Variants of a minibinder against a Bradyrhizobium N-acetyltransferase

Target, the N-acetyltransferase: MTQRRIIYGESADMCRWAAATIGAGGGFSSDAHAIGMEVDGEIVAVTVWNCFETHNCLMSIASDGSKRWMTREFLFRSFAYPYIQLGLPRTTTKSDERNLPSIRLAHHLGYREEGRLRKAAPGGRGDIVFGMLKEECRWIDRRFAEIAAKAEREVQNG

Starting minibinder: MMTPRERLEQLVREAESADDLSPEEARAMARRLIEAHRAVYGPEAVSELFEPGSDVEALVNQHLDPDEADELLAELAAE

This is the structural model for those sequences.
């Protein structure tokens, strides 16, 4: 049986893993907060939030290429932090315009393209700017909240 | 002569390597994954797919819209 655990309280380690995984040589800004998904003792994905503003933050999900991290619990926790705990009305994510897997993931999660930042990526490429409003996020609705609450109780009782 | 568990493991590997599927392809793959999961763990495992969290859940969520995933689970649970 595959063992899964969400890692909390280790933001510095998780941000280092995420930066190394996506090739962000300078790392994340000092305000970064992060959670990780551990599967069978290995980190397979990390969600990072940084650049917090009154109404927005950046959100990045780094993964090692594994597709085994996208449980409803992890998705709920990834989106509940900015939208519910912090009460933000929106989040922003960015993708290099040639990073098709990242672009497809953003659309799959429910992000919409809002603009392009010319020359913001290596080699003169642009970044695509995506946004999602709290009311557009399906990963925090009741069906996911209930699953995450049950999973939390099972961890505390186990 | 593949056992149900061996078939499930094969489908998990295929789904993990799949990329850029059309909506029709994604639904068909998710259906095969859930059916294989049911063959190993029994019919109650379909209605409980998301509760313990599994590789099949994660792969279904990776490829399908959550409304489509819930619709598919309801169809398979009724079989």

All structures and outcomes below are model predictions, and none was measured experimentally.

1. The change of I to V at position 34 was flagged as probably binding far more loosely than the starting design, the first baseline. I34, in binder helix 2, had no steady contact with the target, yet the variant could not be placed reliably. Contacts did not explain this, although the smaller side chain may have weakened the binder's own packing.

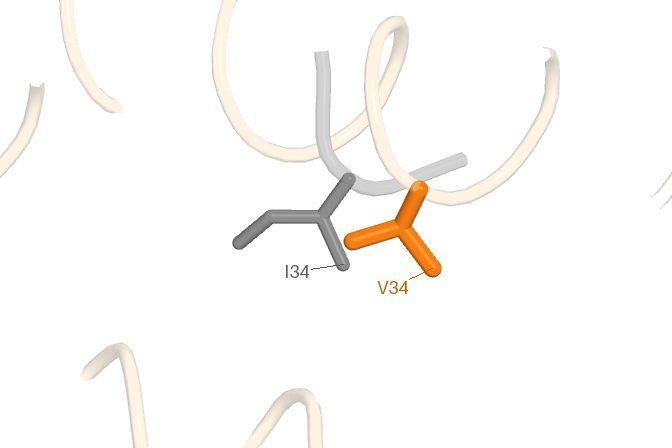
I to V at position 34, laid onto the earlier pose, with the old side chain gray and the new one orange; target residues, blue in these close-ups, are too distant to appear. Here and below, any dashes link polar atoms that lie close in one sampled model; the description keeps to bonds found in a majority of the models.

2. For A to L at position 58 with D to H at position 67, weaker binding was computed. A58, in helix 4, had rested against target R68 and M70, while D67, in helix 5, had formed salt bridges with target R138 and R143. The variant's binding mode was uncertain. Crowding by leucine or loss of the negative charge could have been responsible.

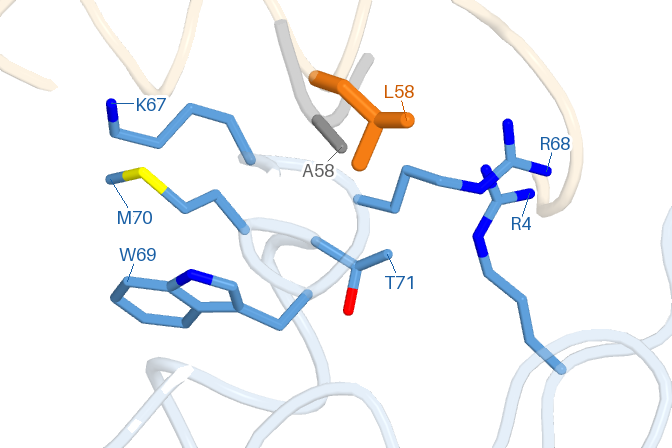
A to L at position 58, with target R4 and K67 through T71.

3. With E to I at position 16 and A to L at position 18, the complex was predicted to be far less tight. E16, in helix 1, had only grazed target K67 and R68, and the backbone of loop residue A18 had hydrogen-bonded to target K67. No reliable pose emerged. Two larger hydrophobic groups may have suited this charged patch poorly.

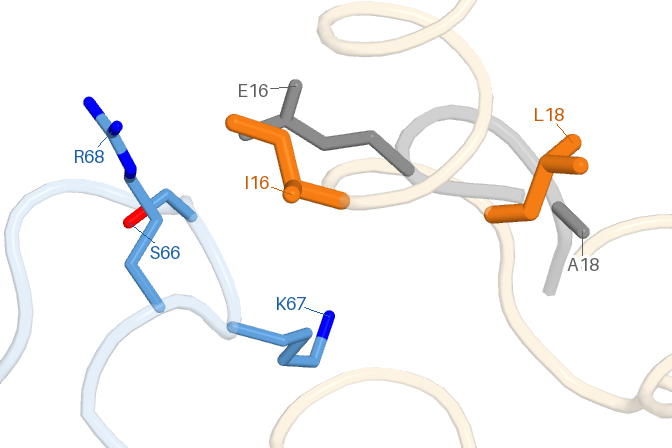
E to I at position 16 and A to L at position 18, with target S66, K67 and R68.

4. A to V at position 58 with H to F at position 63 was flagged as probably far tighter. V58 kept the contacts of alanine with target R68 and M70 and added target R4 and T71. F63, also in helix 4, lay against target K67, which histidine had hardly reached. Binder D19 switched its salt bridge from target R104 to K67. Better nonpolar packing plausibly explained the gain, though neither change was isolated. This variant became the baseline.

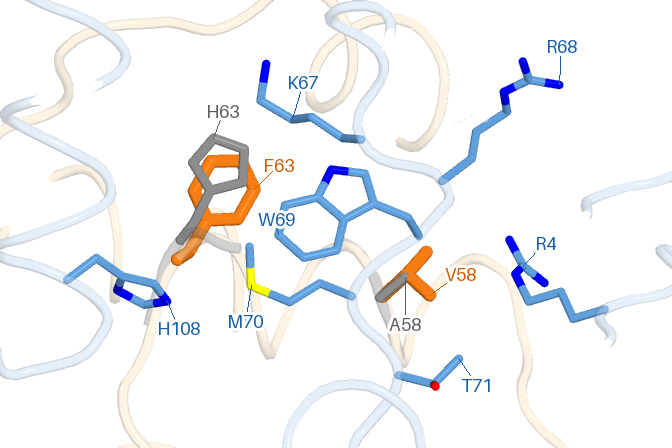
A to V at position 58 and H to F at position 63, with target R4, K67 through T71 and H108.

5. Much weaker binding was computed for V to S at position 58 with Q to E at position 62, both in helix 4. S58 hydrogen-bonded to the backbone of target K67 but no longer reached target R4 or T71. E62 stayed against target K67 and also touched M70, while binder F63 lost its contact with K67. Reduced packing, the new charge or both could have outweighed the added hydrogen bond.

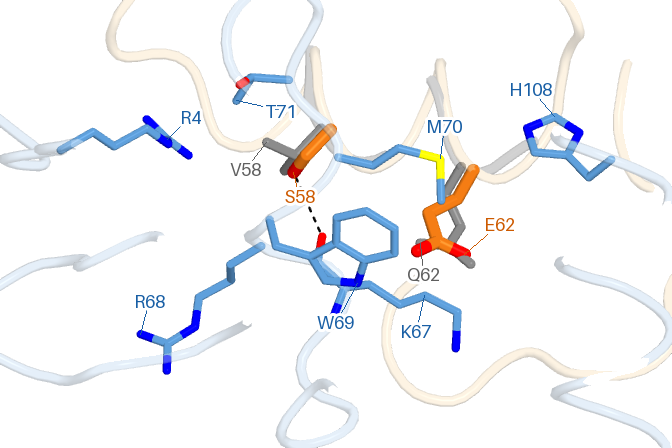
V to S at position 58 and Q to E at position 62, with target R4, K67 through T71 and H108.

6. The variant with L to D at position 59 was expected to bind far less tightly. L59, in helix 4, had leaned on target K67, and with aspartate no dependable complex was obtained. Although aspartate can pair with lysine, this position apparently needed a nonpolar surface, perhaps to meet the lysine's hydrocarbon stem.

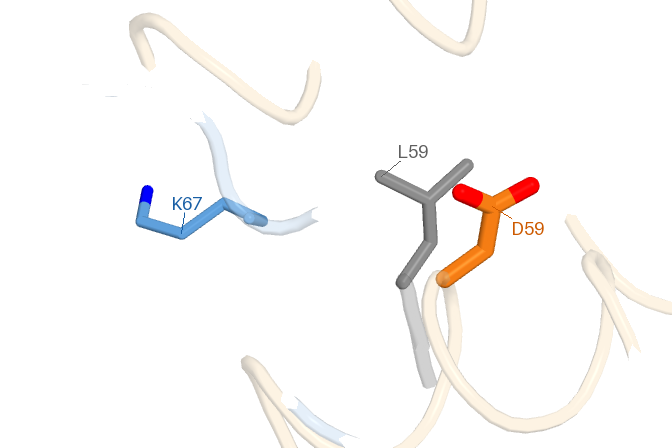
L to D at position 59, with target K67.

7. F to T at position 50 was flagged as probably much looser. The ring of F50, a loop residue, had lain against target R72, whereas threonine made no lasting contact. Binder E57 also lost its packing against target T71. An aromatic ring offers arginine a broad, flat surface, which the short threonine presumably could not replace.

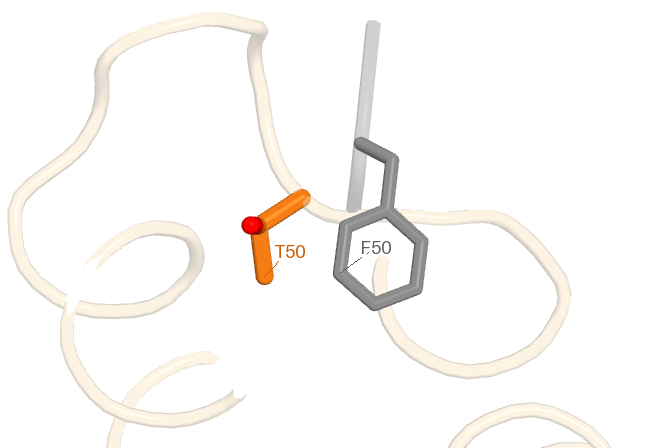
F to T at position 50, with the old binder laid onto the new pose and no target residue near enough to draw.

8. For P to K at position 66, the computation gave far weaker binding. P66, in helix 5, had nestled against target R138, W139 and R143, with a backbone hydrogen bond to R143. The variant had no trustworthy pose. Lysine replaced a compact, rigid ring with a flexible chain and put positive charge near arginines, either of which could have hurt.

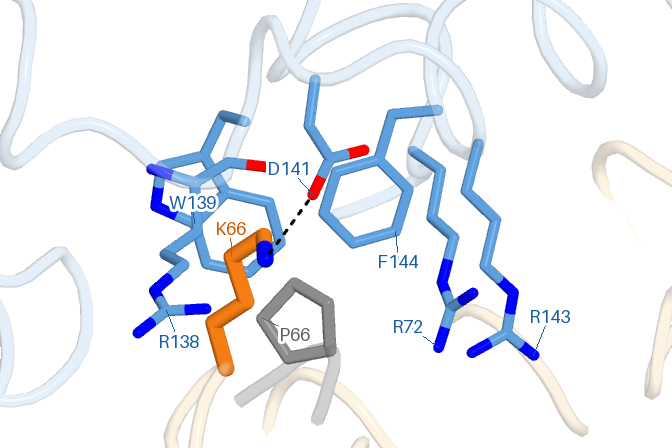
P to K at position 66, with target residues including R72, R138, W139 and R143.

9. The complex carrying F to S at position 63 and L to T at position 64 was predicted to be much less tight. S63 gave up the contact with target K67 and only brushed target H108, as loop position 64 did both before and after. The backbone hydrogen bonds from binder E16 and A18 to target K67 disappeared, as did the contact of binder F50 with target R72. Binder E51 also approached the like-charged target E154. Removing two hydrophobic side chains seemed to unsettle the wider interface.

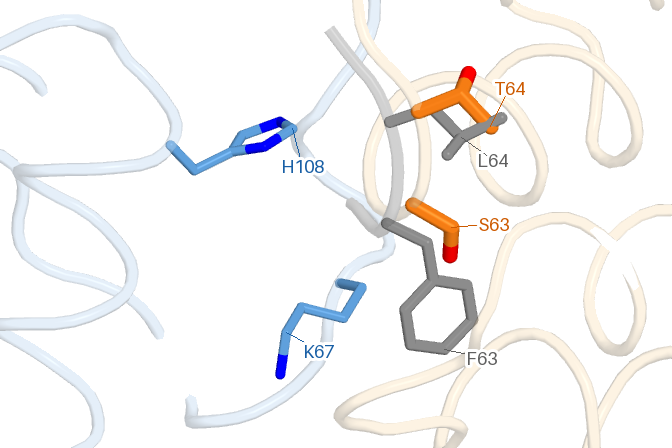
F to S at position 63 and L to T at position 64, with target K67 and H108.

10. E to R at position 16 was flagged as probably tighter than the baseline. R16 retained the backbone hydrogen bond to target K67 and added packing against target R68, while binder F63 lost contact with K67. The longer side chain may have supplied useful surface. Simple charge pairing did not explain the gain, because R16 sat near the equally positive target R4. This variant became the baseline.

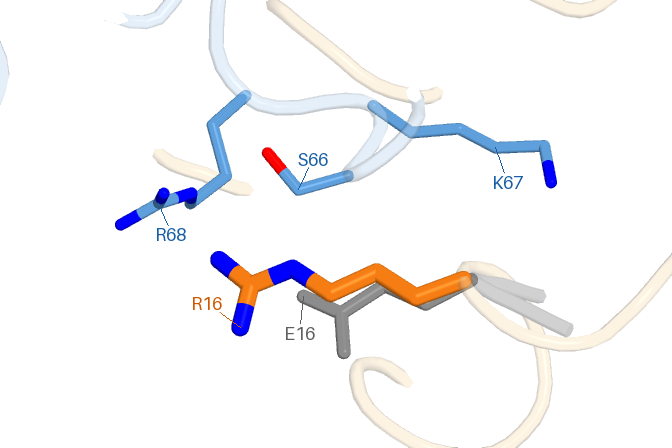
E to R at position 16, with target S66, K67 and R68.

11. Essentially unaltered binding was computed for L to F at position 59. Phenylalanine rested on target K67 as leucine had, consistent with a need for nonpolar surface that either could meet. Elsewhere, binder R16 left target R68 and binder D19 moved from target K67 to R104, while binder E51 and P52 gained contacts with target K150 and A151. The baseline was retained.

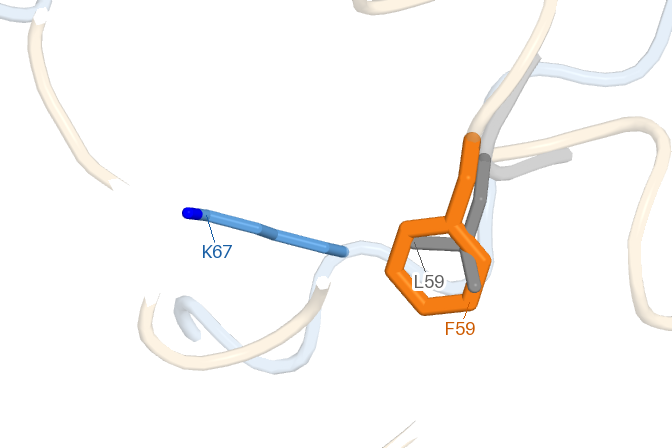
L to F at position 59, with target K67.

12. With D to M at position 20 and E to M at position 57, the complex was expected to be far less tight. M20, in a loop, still touched target R104 but could not keep the salt bridge. In helix 4, E57 had contacted target T71 and hydrogen-bonded to the backbone of target R72, whereas M57 merely lay against R72. Nonpolar contact apparently did not compensate for the lost polar bonds, though the two effects were not separated.

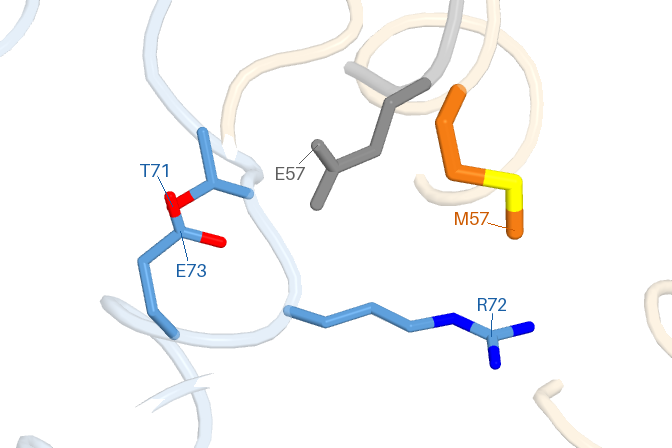
E to M at position 57, with target T71, R72 and E73.

13. A to K at position 18 was flagged as probably indistinguishable from the baseline. The hydrogen bond to target K67 persisted, and because it came from the binder's backbone, it plausibly did not require alanine. Binder N61 gained a hydrogen bond to target R72, while binder V58 lost touch with target R4. The change was not kept.

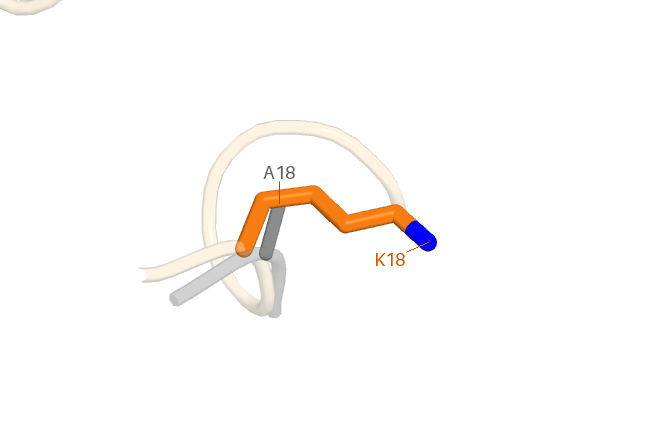
A to K at position 18, with no target residue near enough to draw.

14. Far weaker binding was computed for V to M at position 58 with N to V at position 61, and the binder adopted a different pose. M58 touched target M70 and H108 but lost R4, R68 and T71. N61, in helix 4, had hydrogen-bonded to the backbone of target M70 and, through its own backbone, to target H108. V61 made neither bond and simply contacted target M70 and W139. Either the longer methionine or the missing amide could have displaced the helix.

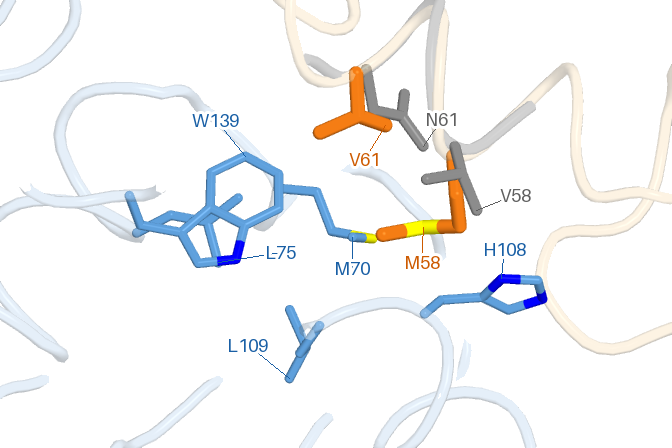
V to M at position 58 and N to V at position 61, with the old binder laid onto the new pose beside target M70, L75, H108, L109 and W139.

15. The variant with L to Y at position 59 and L to N at position 64 was predicted to bind much less tightly, and its placement was unreliable. L59 had lain against target K67, while L64 had only skimmed target H108 and W139. Since phenylalanine had been tolerated at position 59, ring size alone was an unlikely cause. The tyrosine hydroxyl or the loss of leucine at position 64 seemed more plausible.

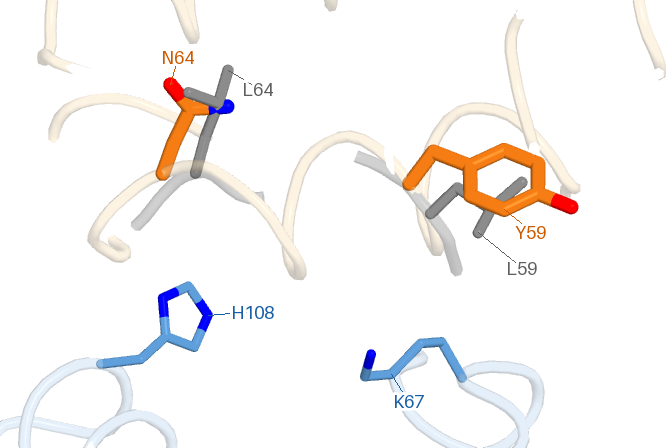
L to Y at position 59 and L to N at position 64, with target K67 and H108.

16. D to V at position 55 was flagged as probably far looser. D55, in helix 4, had formed a salt bridge with target R4, whereas valine made no consistent contact. Binder R16 also lost its packing against target R68. A new backbone hydrogen bond from binder P52 to target R4 apparently could not replace the charge pair.

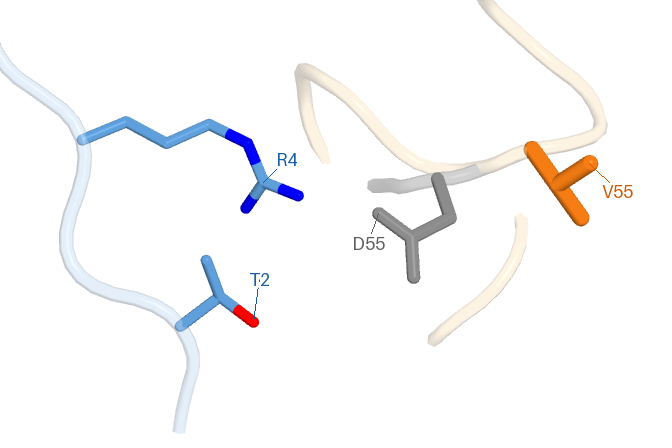
D to V at position 55, with target T2 and R4.

17. For P to M at position 66, much weaker binding was computed. No credible pose replaced the fit of proline against target R138, W139 and R143. Methionine is uncharged, so charge repulsion could not account for both this result and that with lysine. The compact shape or backbone constraint of proline was the likelier requirement.

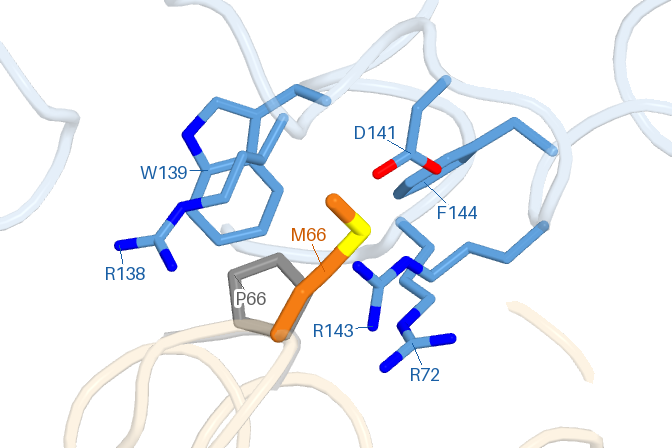
P to M at position 66, laid onto the earlier pose, with target residues including R72, R138, W139 and R143.

18. The complex with R to H at position 16 and V to F at position 58 was expected to be far less tight. R16 had engaged target K67 and R68, and V58 had fitted among target R4, R68, M70 and T71. The variant could not be positioned with confidence. Phenylalanine may have overfilled that space, although histidine could also have contributed.

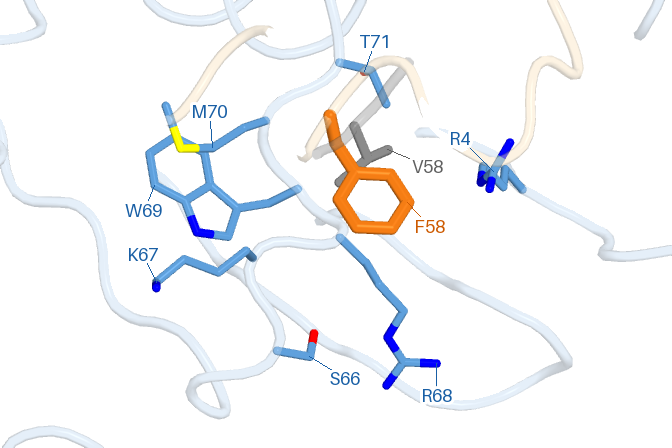
V to F at position 58, with target R4 and S66 through T71.

19. Q to E at position 62 was flagged as probably much looser. E62 still lay against target K67 but formed no salt bridge, and the backbone hydrogen bond from this position to target H108 was lost. Glutamate resembles glutamine in size, so an unpaired charge was a plausible cause. This change alone might therefore have explained variant 5, leaving the effect of serine at position 58 unresolved.

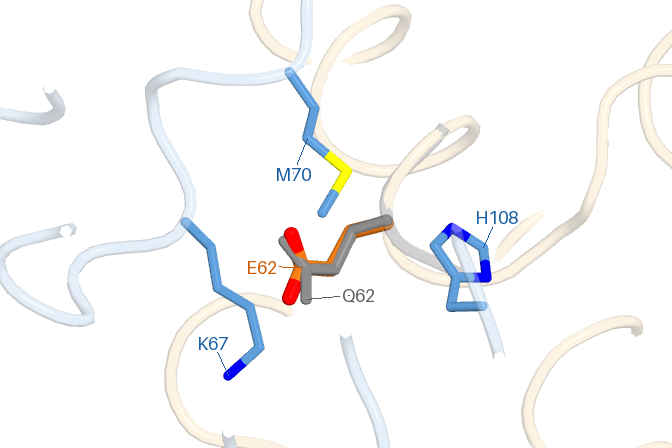
Q to E at position 62, with target K67, M70 and H108.

The best design was variant 10, which carried E to R at position 16, A to V at position 58 and H to F at position 63. Its interface was modelled with confidence, and it was predicted to bind far more tightly than the starting design.

Final sequence: MMTPRERLEQLVREARSADDLSPEEARAMARRLIEAHRAVYGPEAVSELFEPGSDVEVLVNQFLDPDEADELLAELAAE

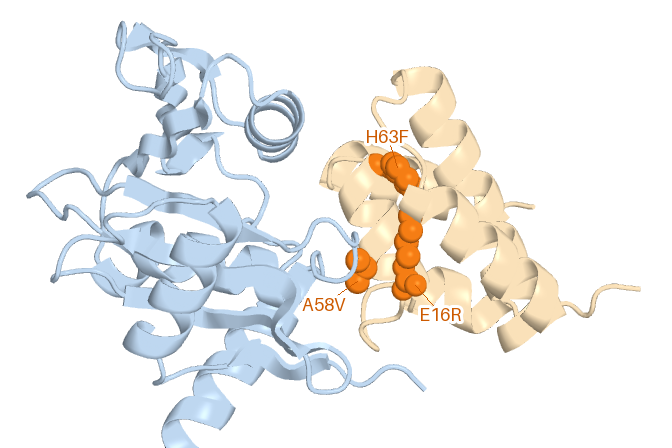
The final complex, with the target pale blue, the binder pale orange and side chains that differ from the start as orange spheres.

Overall, the predictions favored a closely fitted helix 4 against target K67 through R72. On the binder, this meant valine at position 58, leucine or phenylalanine at 59, neutral glutamine at 62, and the hydrogen bonds of E57 and N61. Aromatic F50 against target R72 and compact P66 against target W139 flanked this helix. Acidic binder residues met the surrounding positive charges: D55 paired with target R4, D19 with K67, D20 with R104, and D65, D67 and D70 with the group of R72, R138 and R143. Of these, only D55 was changed alone. Arginine was preferred to glutamate at position 16, and position 18 tolerated lysine. F63 accompanied the largest gain but kept no steady target contact in the final design.

The predictions argued against replacing P66, shrinking F50 or I34, removing the charge at position 55, or adding acids at positions 59 and 62, despite the nearby target lysine. Residues larger than valine at position 58 and polar residues at position 64 also appeared unfavorable, although these were only tested alongside other changes.